# Fitting a nanobody to an ArsR family regulator

An arginine projects from a strand of our target, an ArsR family transcriptional regulator from Halomicrobium, and the starting nanobody gathers side chains around it. All structures and changes in binding described here come from computation, and none has been measured.

The target sequence: MDGPDSDDTAWHVVAEHDDAAALIDTLLELDPEASFTKTELSDRADVPLKSLYLNGTLDAVTELGLLEKRERDGEEPLYSVDDDSDAFAAARSFGNVTRAAASTEP

The starting nanobody: QVQLQESGGGLVQPGGSLRLSCAASGSVSGLEDMGWYRQDPGKGRELVALISRGGGTNYAGSVKGRFTISRDNAKNTVYLEMSSLKPEDTAVYYCNAILPIGEGIYAQFWGQGTQVTVSS

Predicted structure:
Amino acid sequence: MDGPDSDDTAWHVVAEHDDAAALIDTLLELDPEASFTKTELSDRADVPLKSLYLNGTLDAVTELGLLEKRERDGEEPLYSVDDDSDAFAAARSFGNVTRAAASTEP
Amino acid sequence: QVQLQESGGGLVQPGGSLRLSCAASGSVSGLEDMGWYRQDPGKGRELVALISRGGGTNYAGSVKGRFTISRDNAKNTVYLEMSSLKPEDTAVYYCNAILPIGEGIYAQFWGQGTQVTVSS
């Protein structure tokens, strides 16, 4: 079905990258004063490294404004949450509101 | 537990030069990369230059050939020599350093920033 071009949103990223939701969930709990290699993010999110790196999930989430990428000379990049961004604040707020709603008695 | 203190900012005319300094203090043993980022109001921070403990450098394309980063490991101090300054270099410049704290995990430290203004 053809349509106008679609804008990338967090929902499009989640729909197109199987592990994006797991990554985002992990990002919301990371220390904003720390930065991480892609391997460490893979381990923390329990997401295959190929999904984050080769399938573009890490780059897509970074483009949403949830991560900041630090390029390094001769070393692999580091990633930190961009906790000052509107995107990160919105993601945290959504998580807080939905957790409170979901925390009613089972 | 690393404190970064910037100095050397100010007002200069286009084509002028400035030298920024950033001294690290506190638990500074093992600092890896140090460097400089800059930020206009309402925009994200952008990389200006980084220098590794071993002297390897990385520059933003917009400053290559005009800015030089250097480092004195004995003083835990990083310097940014800025020349041929342009109005678009106007920003708050932040010192940054990282310290490994685990496998694949680094602590980041930021200075409070120093204003550089390039205007005639």

Numbering runs sequentially along each chain, without an antibody scheme. The target's arginine, Arg70, rests against nanobody Leu50 and Ile98 and hydrogen-bonds with nanobody Asn96 and Gln108. Nearby, the CDR3 loop pairs its backbone with target Glu33, Ser35 and Thr37. Each nanobody mutant is built on and compared with the current lead, initially this starting design.

## 1. What does Glu103→Val/Gly104→Val/Tyr106→Phe do?

In CDR3, Glu103 grazes target Glu40, Gly104 pairs with the backbone of target Thr37, and Tyr106 pairs with target Ser35 while leaning on target Leu78. The mutant ranks far worse, with no reliable pose. Valine may lack the backbone freedom that glycine offers at 104, but the mutations cannot be judged separately here.

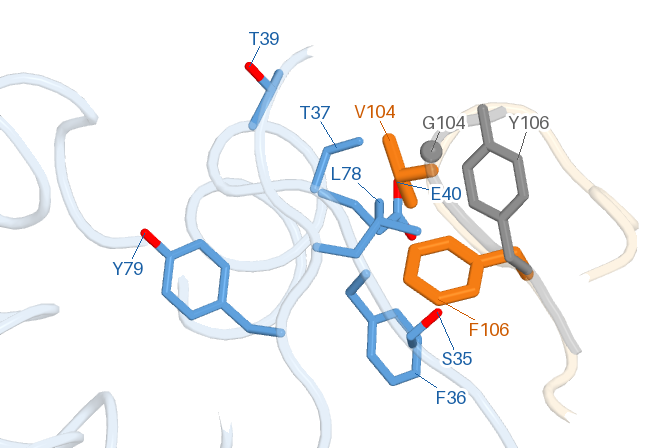
Tyr106→Phe and Gly104→Val are overlaid on the earlier pose, with old side chains gray, new ones orange, and target residues including Ser35, Thr37 and Leu78 blue. The close-ups each come from a single predicted structure, whose polar contacts are dashed; the description keeps to bonds found in a majority of the models.

## 2. How does Leu50→His/Gly104→Arg/Gln108→Glu fare?

Leu50 in CDR2 lies against target Arg70, and Gly104 pairs with target Thr37. Gln108 hydrogen-bonds to the target's Arg70 and Glu33 backbone, and also touches its Ser35. Predicted binding is sharply reduced, and no convincing complex forms. Disturbing both the arginine's surroundings and the paired loop may be too much.

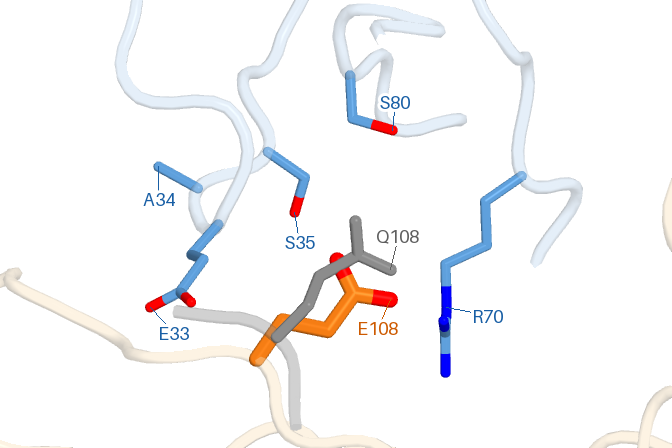
Gln108→Glu is overlaid on the earlier pose beside target Glu33, Ser35 and Arg70.

## 3. What about Tyr106→Phe alone?

This removes only a hydroxyl from the residue contacting target Ser35 and Leu78. The mutant ranks far worse and cannot be placed with confidence. The contacts do not explain why, since phenylalanine keeps both the backbone and the ring.

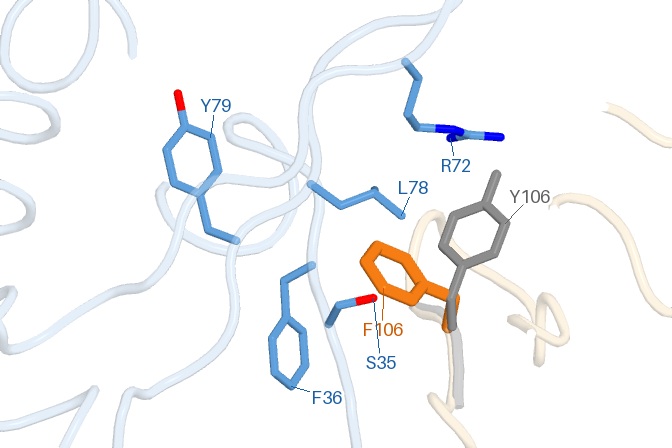
Tyr106→Phe is laid onto the earlier pose near target Ser35, Arg72 and Leu78.

## 4. What follows from Ala107→Ile?

Ala107, in CDR3, only brushes target Glu33. With isoleucine, predicted binding is greatly reduced. No dependable pose emerges, so the idea that this particular loop accommodates the branched side chain poorly remains a guess.

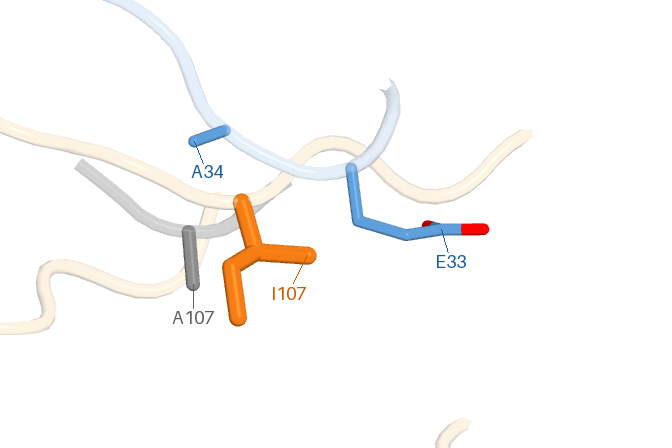
Ala107→Ile is shown with target Glu33 and Ala34.

## 5. What does Gln108→Asn change?

Gln108 lies against target Glu33 and Ser35, bonding to the former's backbone and to target Arg70. Asparagine offers the same amide on a side chain one carbon shorter. The mutant ranks far better and becomes the current lead.

Asn108 keeps those hydrogen bonds and adds one to target Ser35, while nanobody Leu50 gains contact with target Arg72. The shorter reach probably positions the amide to engage serine and arginine together.

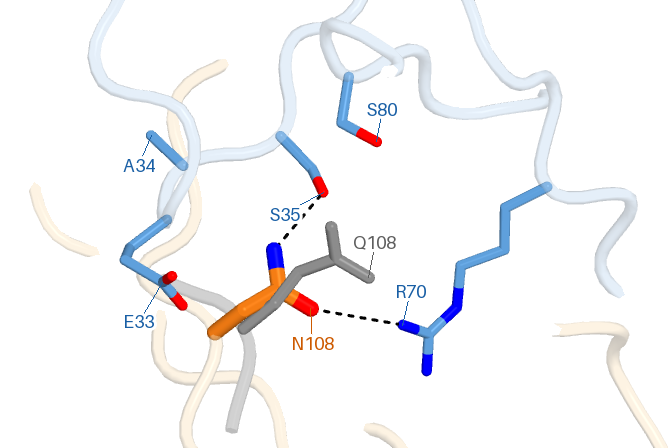
Gln108→Asn is shown among target Glu33, Ser35 and Arg70.

## 6. Where does Gly56→Ala/Glu103→Pro/Ile105→Val/Asn108→Asp rank?

Gly56 in CDR2 skims target Asp73, and Glu103 skims target Glu40. Ile105 rests on target Phe36 and Glu40, while Asn108 links target Glu33, Ser35 and Arg70. This combination ranks far worse.

The nanobody docks differently: Asp108 forms a salt bridge with target Lys50, Ala56 meets target Asp46 and Val47, Pro103 grazes target Glu76, and Val105 has no lasting partner. The new charge at 108 is a plausible cause.

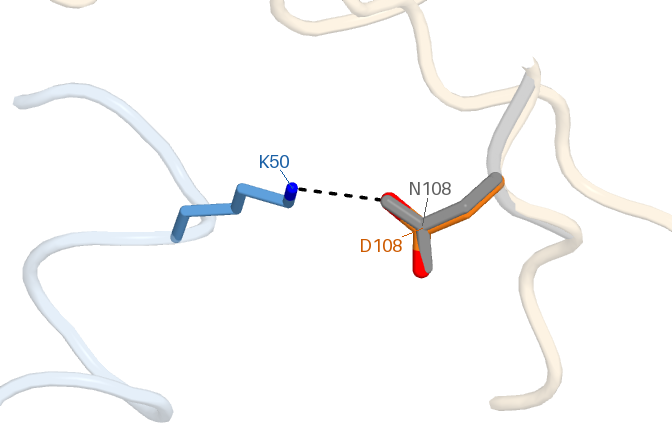
Asn108→Asp is shown near target Lys50, with the old binder laid onto the new pose.

## 7. What happens with Asp33→Asn/Asn96→Ser/Tyr106→Asp/Ala107→Arg?

Nanobody Asp33, in CDR1, forms a salt bridge with target Arg72, and Asn96 bonds to target Arg70. Tyr106 contacts target Ser35 and Leu78, and Ala107 just reaches target Glu33. Predicted binding is heavily reduced, leaving no trustworthy pose. Losing an acid beside the arginines and a ring beside the leucine could both contribute.

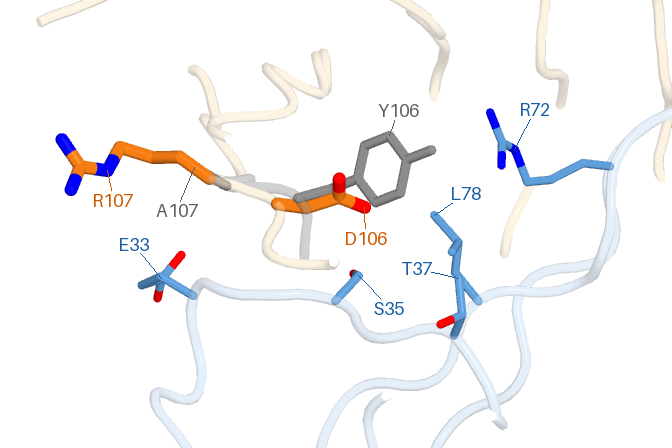
Tyr106→Asp and Ala107→Arg are overlaid on the earlier pose near target Glu33, Ser35 and Leu78.

## 8. How does Asp33→Tyr/Asn96→Asp/Glu103→Asp/Ile105→Tyr compare?

Asp33 and Asn96 hold target Arg72 and Arg70, respectively. Glu103 lightly touches target Glu40, and Ile105 sits against that residue and target Phe36. The mutant ranks far worse, and its placement is uncertain. An acid at 96 apparently cannot offset the other changes, which put bulky rings at established contacts.

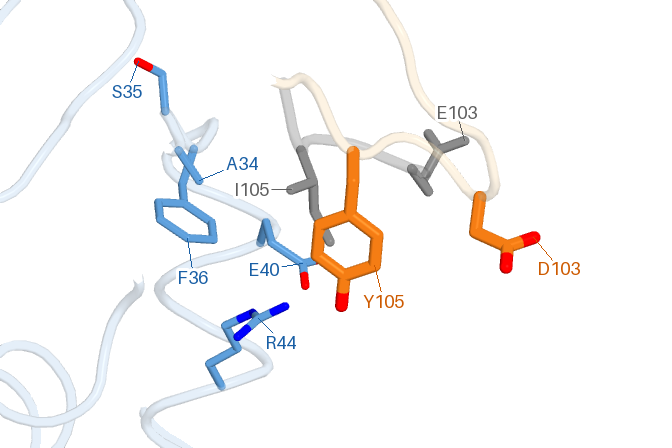
Ile105→Tyr and Glu103→Asp are laid onto the earlier pose by target Phe36, Glu40 and Arg44.

## 9. What does Asp33→Phe do by itself?

Here an uncharged ring replaces the acid paired with target Arg72. Predicted binding is reduced by a wide margin, with no settled pose. The lost salt bridge is a likely reason, although added bulk may also matter.

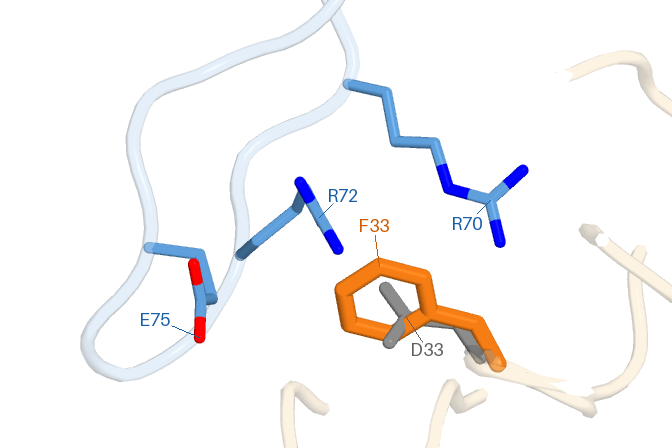
Asp33→Phe is overlaid on the earlier pose beside target Arg70, Arg72 and Glu75.

## 10. What comes of Ser52→Gly/Glu103→Pro/Ile105→Val/Tyr106→Phe?

Ser52 in CDR2 has no regular target partner, and Glu103 grazes target Glu40. Ile105 contacts target Phe36 and Glu40, and Tyr106 contacts target Ser35 and Leu78. Predicted binding is improved, and all four mutations pass into the current lead.

The replacements keep their predecessors' contacts, while nanobody Leu50 lets go of target Arg72, so contacts do not explain the gain. Proline might stiffen CDR3 helpfully, but no mutation can take sole credit. Tyr106→Phe, so costly in the starting design, is tolerated in this setting.

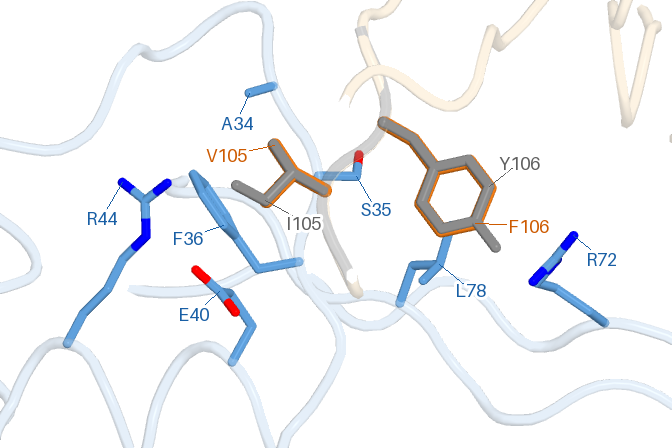
Tyr106→Phe and Ile105→Val are shown with target Ser35, Phe36, Glu40 and Leu78.

## 11. What is the effect of Leu99→Gln?

Leu99 belongs to CDR3 but makes no sustained contact with the target. Predicted binding is essentially unchanged, and the current lead keeps its leucine. Glutamine finds no partner either, which probably explains the indifference.

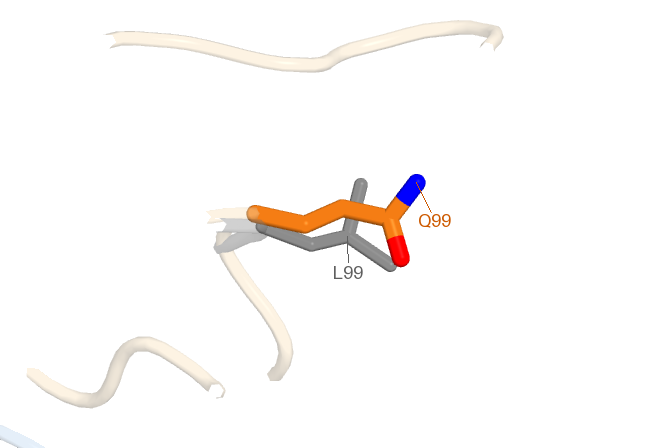
Leu99→Gln is shown with no target residue close enough to draw.

## 12. How does Asn108→Asp fare alone?

Asn108 hydrogen-bonds with target Ser35, Arg70 and the Glu33 backbone. Aspartate has nearly the same shape but carries a negative charge. The mutant ranks far worse.

Again the pose changes and Asp108 pairs with target Lys50, so this mutation suffices to move the nanobody. An acid might seem suited to target Arg70, but it cannot donate hydrogen bonds as the amide can, and target Glu33 may repel it.

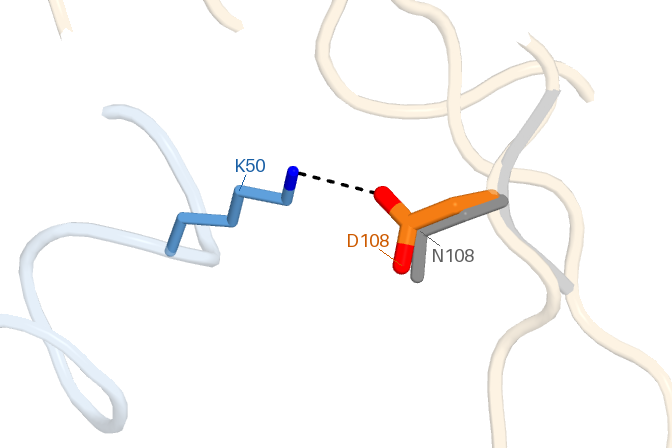
Asn108→Asp appears beside target Lys50, with the old binder superimposed on the new pose.

## 13. What about Asp33→Glu/Gly56→His/Thr57→Asn/Val105→Gln?

In the current lead, Asp33 bridges both target Arg70 and Arg72. Gly56 and Thr57 brush target Asp73, and Val105 leans on target Phe36 and Glu40. Predicted binding is much reduced, and no clear pose results. The longer acid may fit poorly, or polar glutamine may spoil the packing, though the CDR2 changes could also be responsible.

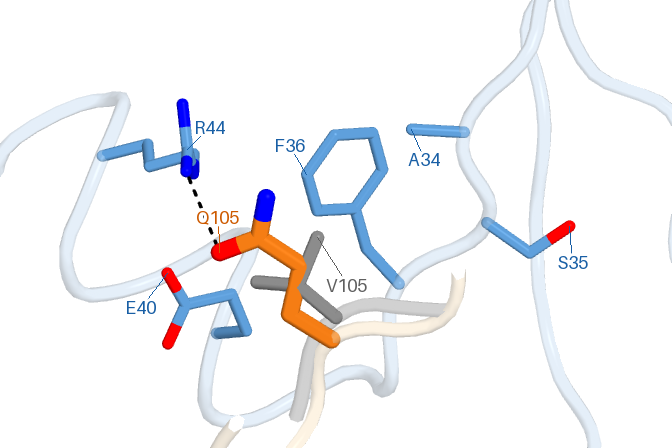
Val105→Gln is shown near target Phe36, Glu40 and Arg44.

## 14. Where does Gly52→Ser/Val105→Pro/Phe106→Tyr/Asn108→Trp land?

Gly52 has no consistent target contact. Val105 meets target Phe36 and Glu40, Phe106 meets target Ser35 and Leu78, and Asn108 bonds to target Glu33, Ser35 and Arg70. The mutant ranks far worse and lacks a credible pose. Two mutations restore starting residues, while proline may distort the paired loop and tryptophan may overfill the amide's space.

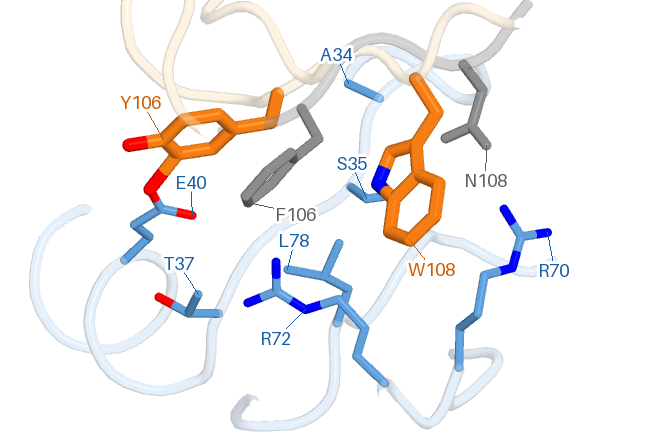
Phe106→Tyr and Asn108→Trp are shown with target Ser35, Arg70 and Leu78.

## 15. What does Val28→Thr/Gly102→Ser/Ala107→Ile do?

Neither Val28 in CDR1 nor Gly102 in CDR3 holds a target contact, and Ala107 only skims target Glu33. The mutant ranks better and takes over as the current lead.

Thr28 and Ser102 remain without steady partners, but Ile107 nestles against target Ala34, and framework Trp110 gains a hydrogen bond to target Glu33. These contacts plausibly help. Since Ala107→Ile ranks far worse in the starting design, its fit seems to depend on the accompanying or earlier mutations.

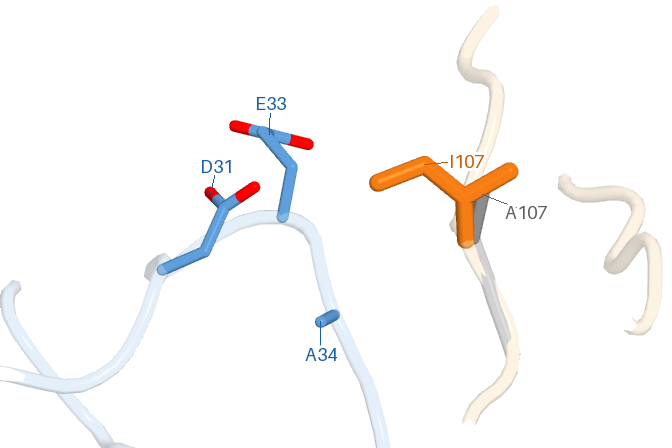
Ala107→Ile is shown beside target Asp31, Glu33 and Ala34.

## 16. What happens with Asp33→Ser?

A small, neutral side chain replaces the acid bridging target Arg70 and Arg72. Predicted binding is strongly reduced.

Ser33 makes no lasting contact. Nanobody Glu32 picks up a salt bridge with target Arg72, but hydrogen bonds from Asn58 to the target's Glu71 backbone and from Trp110 to its Glu33 disappear. Because serine adds no bulk, the loss of a well-placed charge is the likely cause.

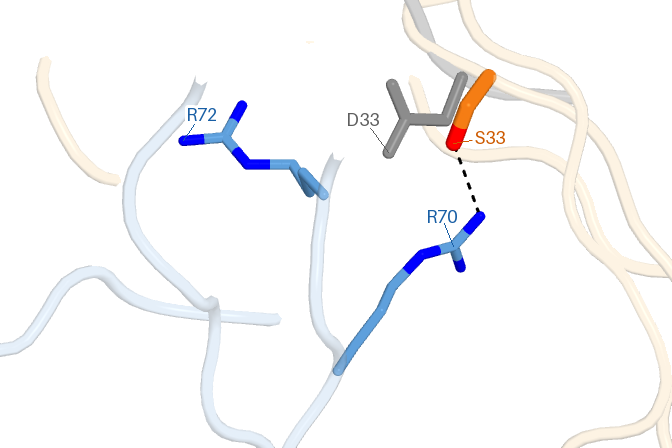
Asp33→Ser is shown with target Arg70 and Arg72.

## What does this target want from a binder?

The best design is mutant 15, which ranks far better than the start and has a confidently predicted interface. It carries Val28→Thr/Ser52→Gly/Gly102→Ser/Glu103→Pro/Ile105→Val/Tyr106→Phe/Ala107→Ile/Gln108→Asn.

Its sequence: QVQLQESGGGLVQPGGSLRLSCAASGSTSGLEDMGWYRQDPGKGRELVALIGRGGGTNYAGSVKGRFTISRDNAKNTVYLEMSSLKPEDTAVYYCNAILPISPGVFINFWGQGTQVTVSS

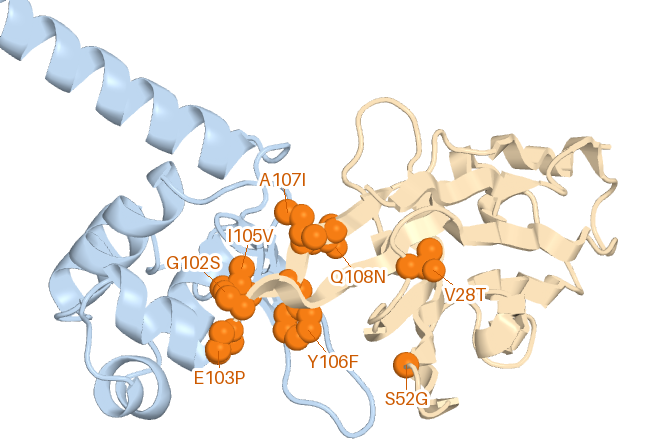
The final complex shows the target in pale blue and the nanobody in pale orange, with side chains that differ from the start as orange spheres.

The predictions favor an aspartate at nanobody position 33, facing target Arg70 and Arg72, and a short, neutral amide at 108, linking target Ser35 and Arg70. Nanobody Leu50, Ile98 and Asn96 complete the setting for Arg70, while Asn58 and Trp110 add hydrogen bonds, though none of these is tested alone.

Along CDR3, the favored design pairs its backbone with target Glu33, Ser35 and Thr37. It keeps glycine at 104, a compact hydrophobic residue at 105 against target Phe36, and an aromatic ring at 106 against target Leu78. Isoleucine at 107 can add packing against target Ala34.

The predictions argue against removing the acid at nanobody position 33 or introducing one at 108. They also caution against moving a mutation between backgrounds unchecked: Phe106 and Ile107 each rank far worse alone in the starting nanobody, yet both belong to the best design.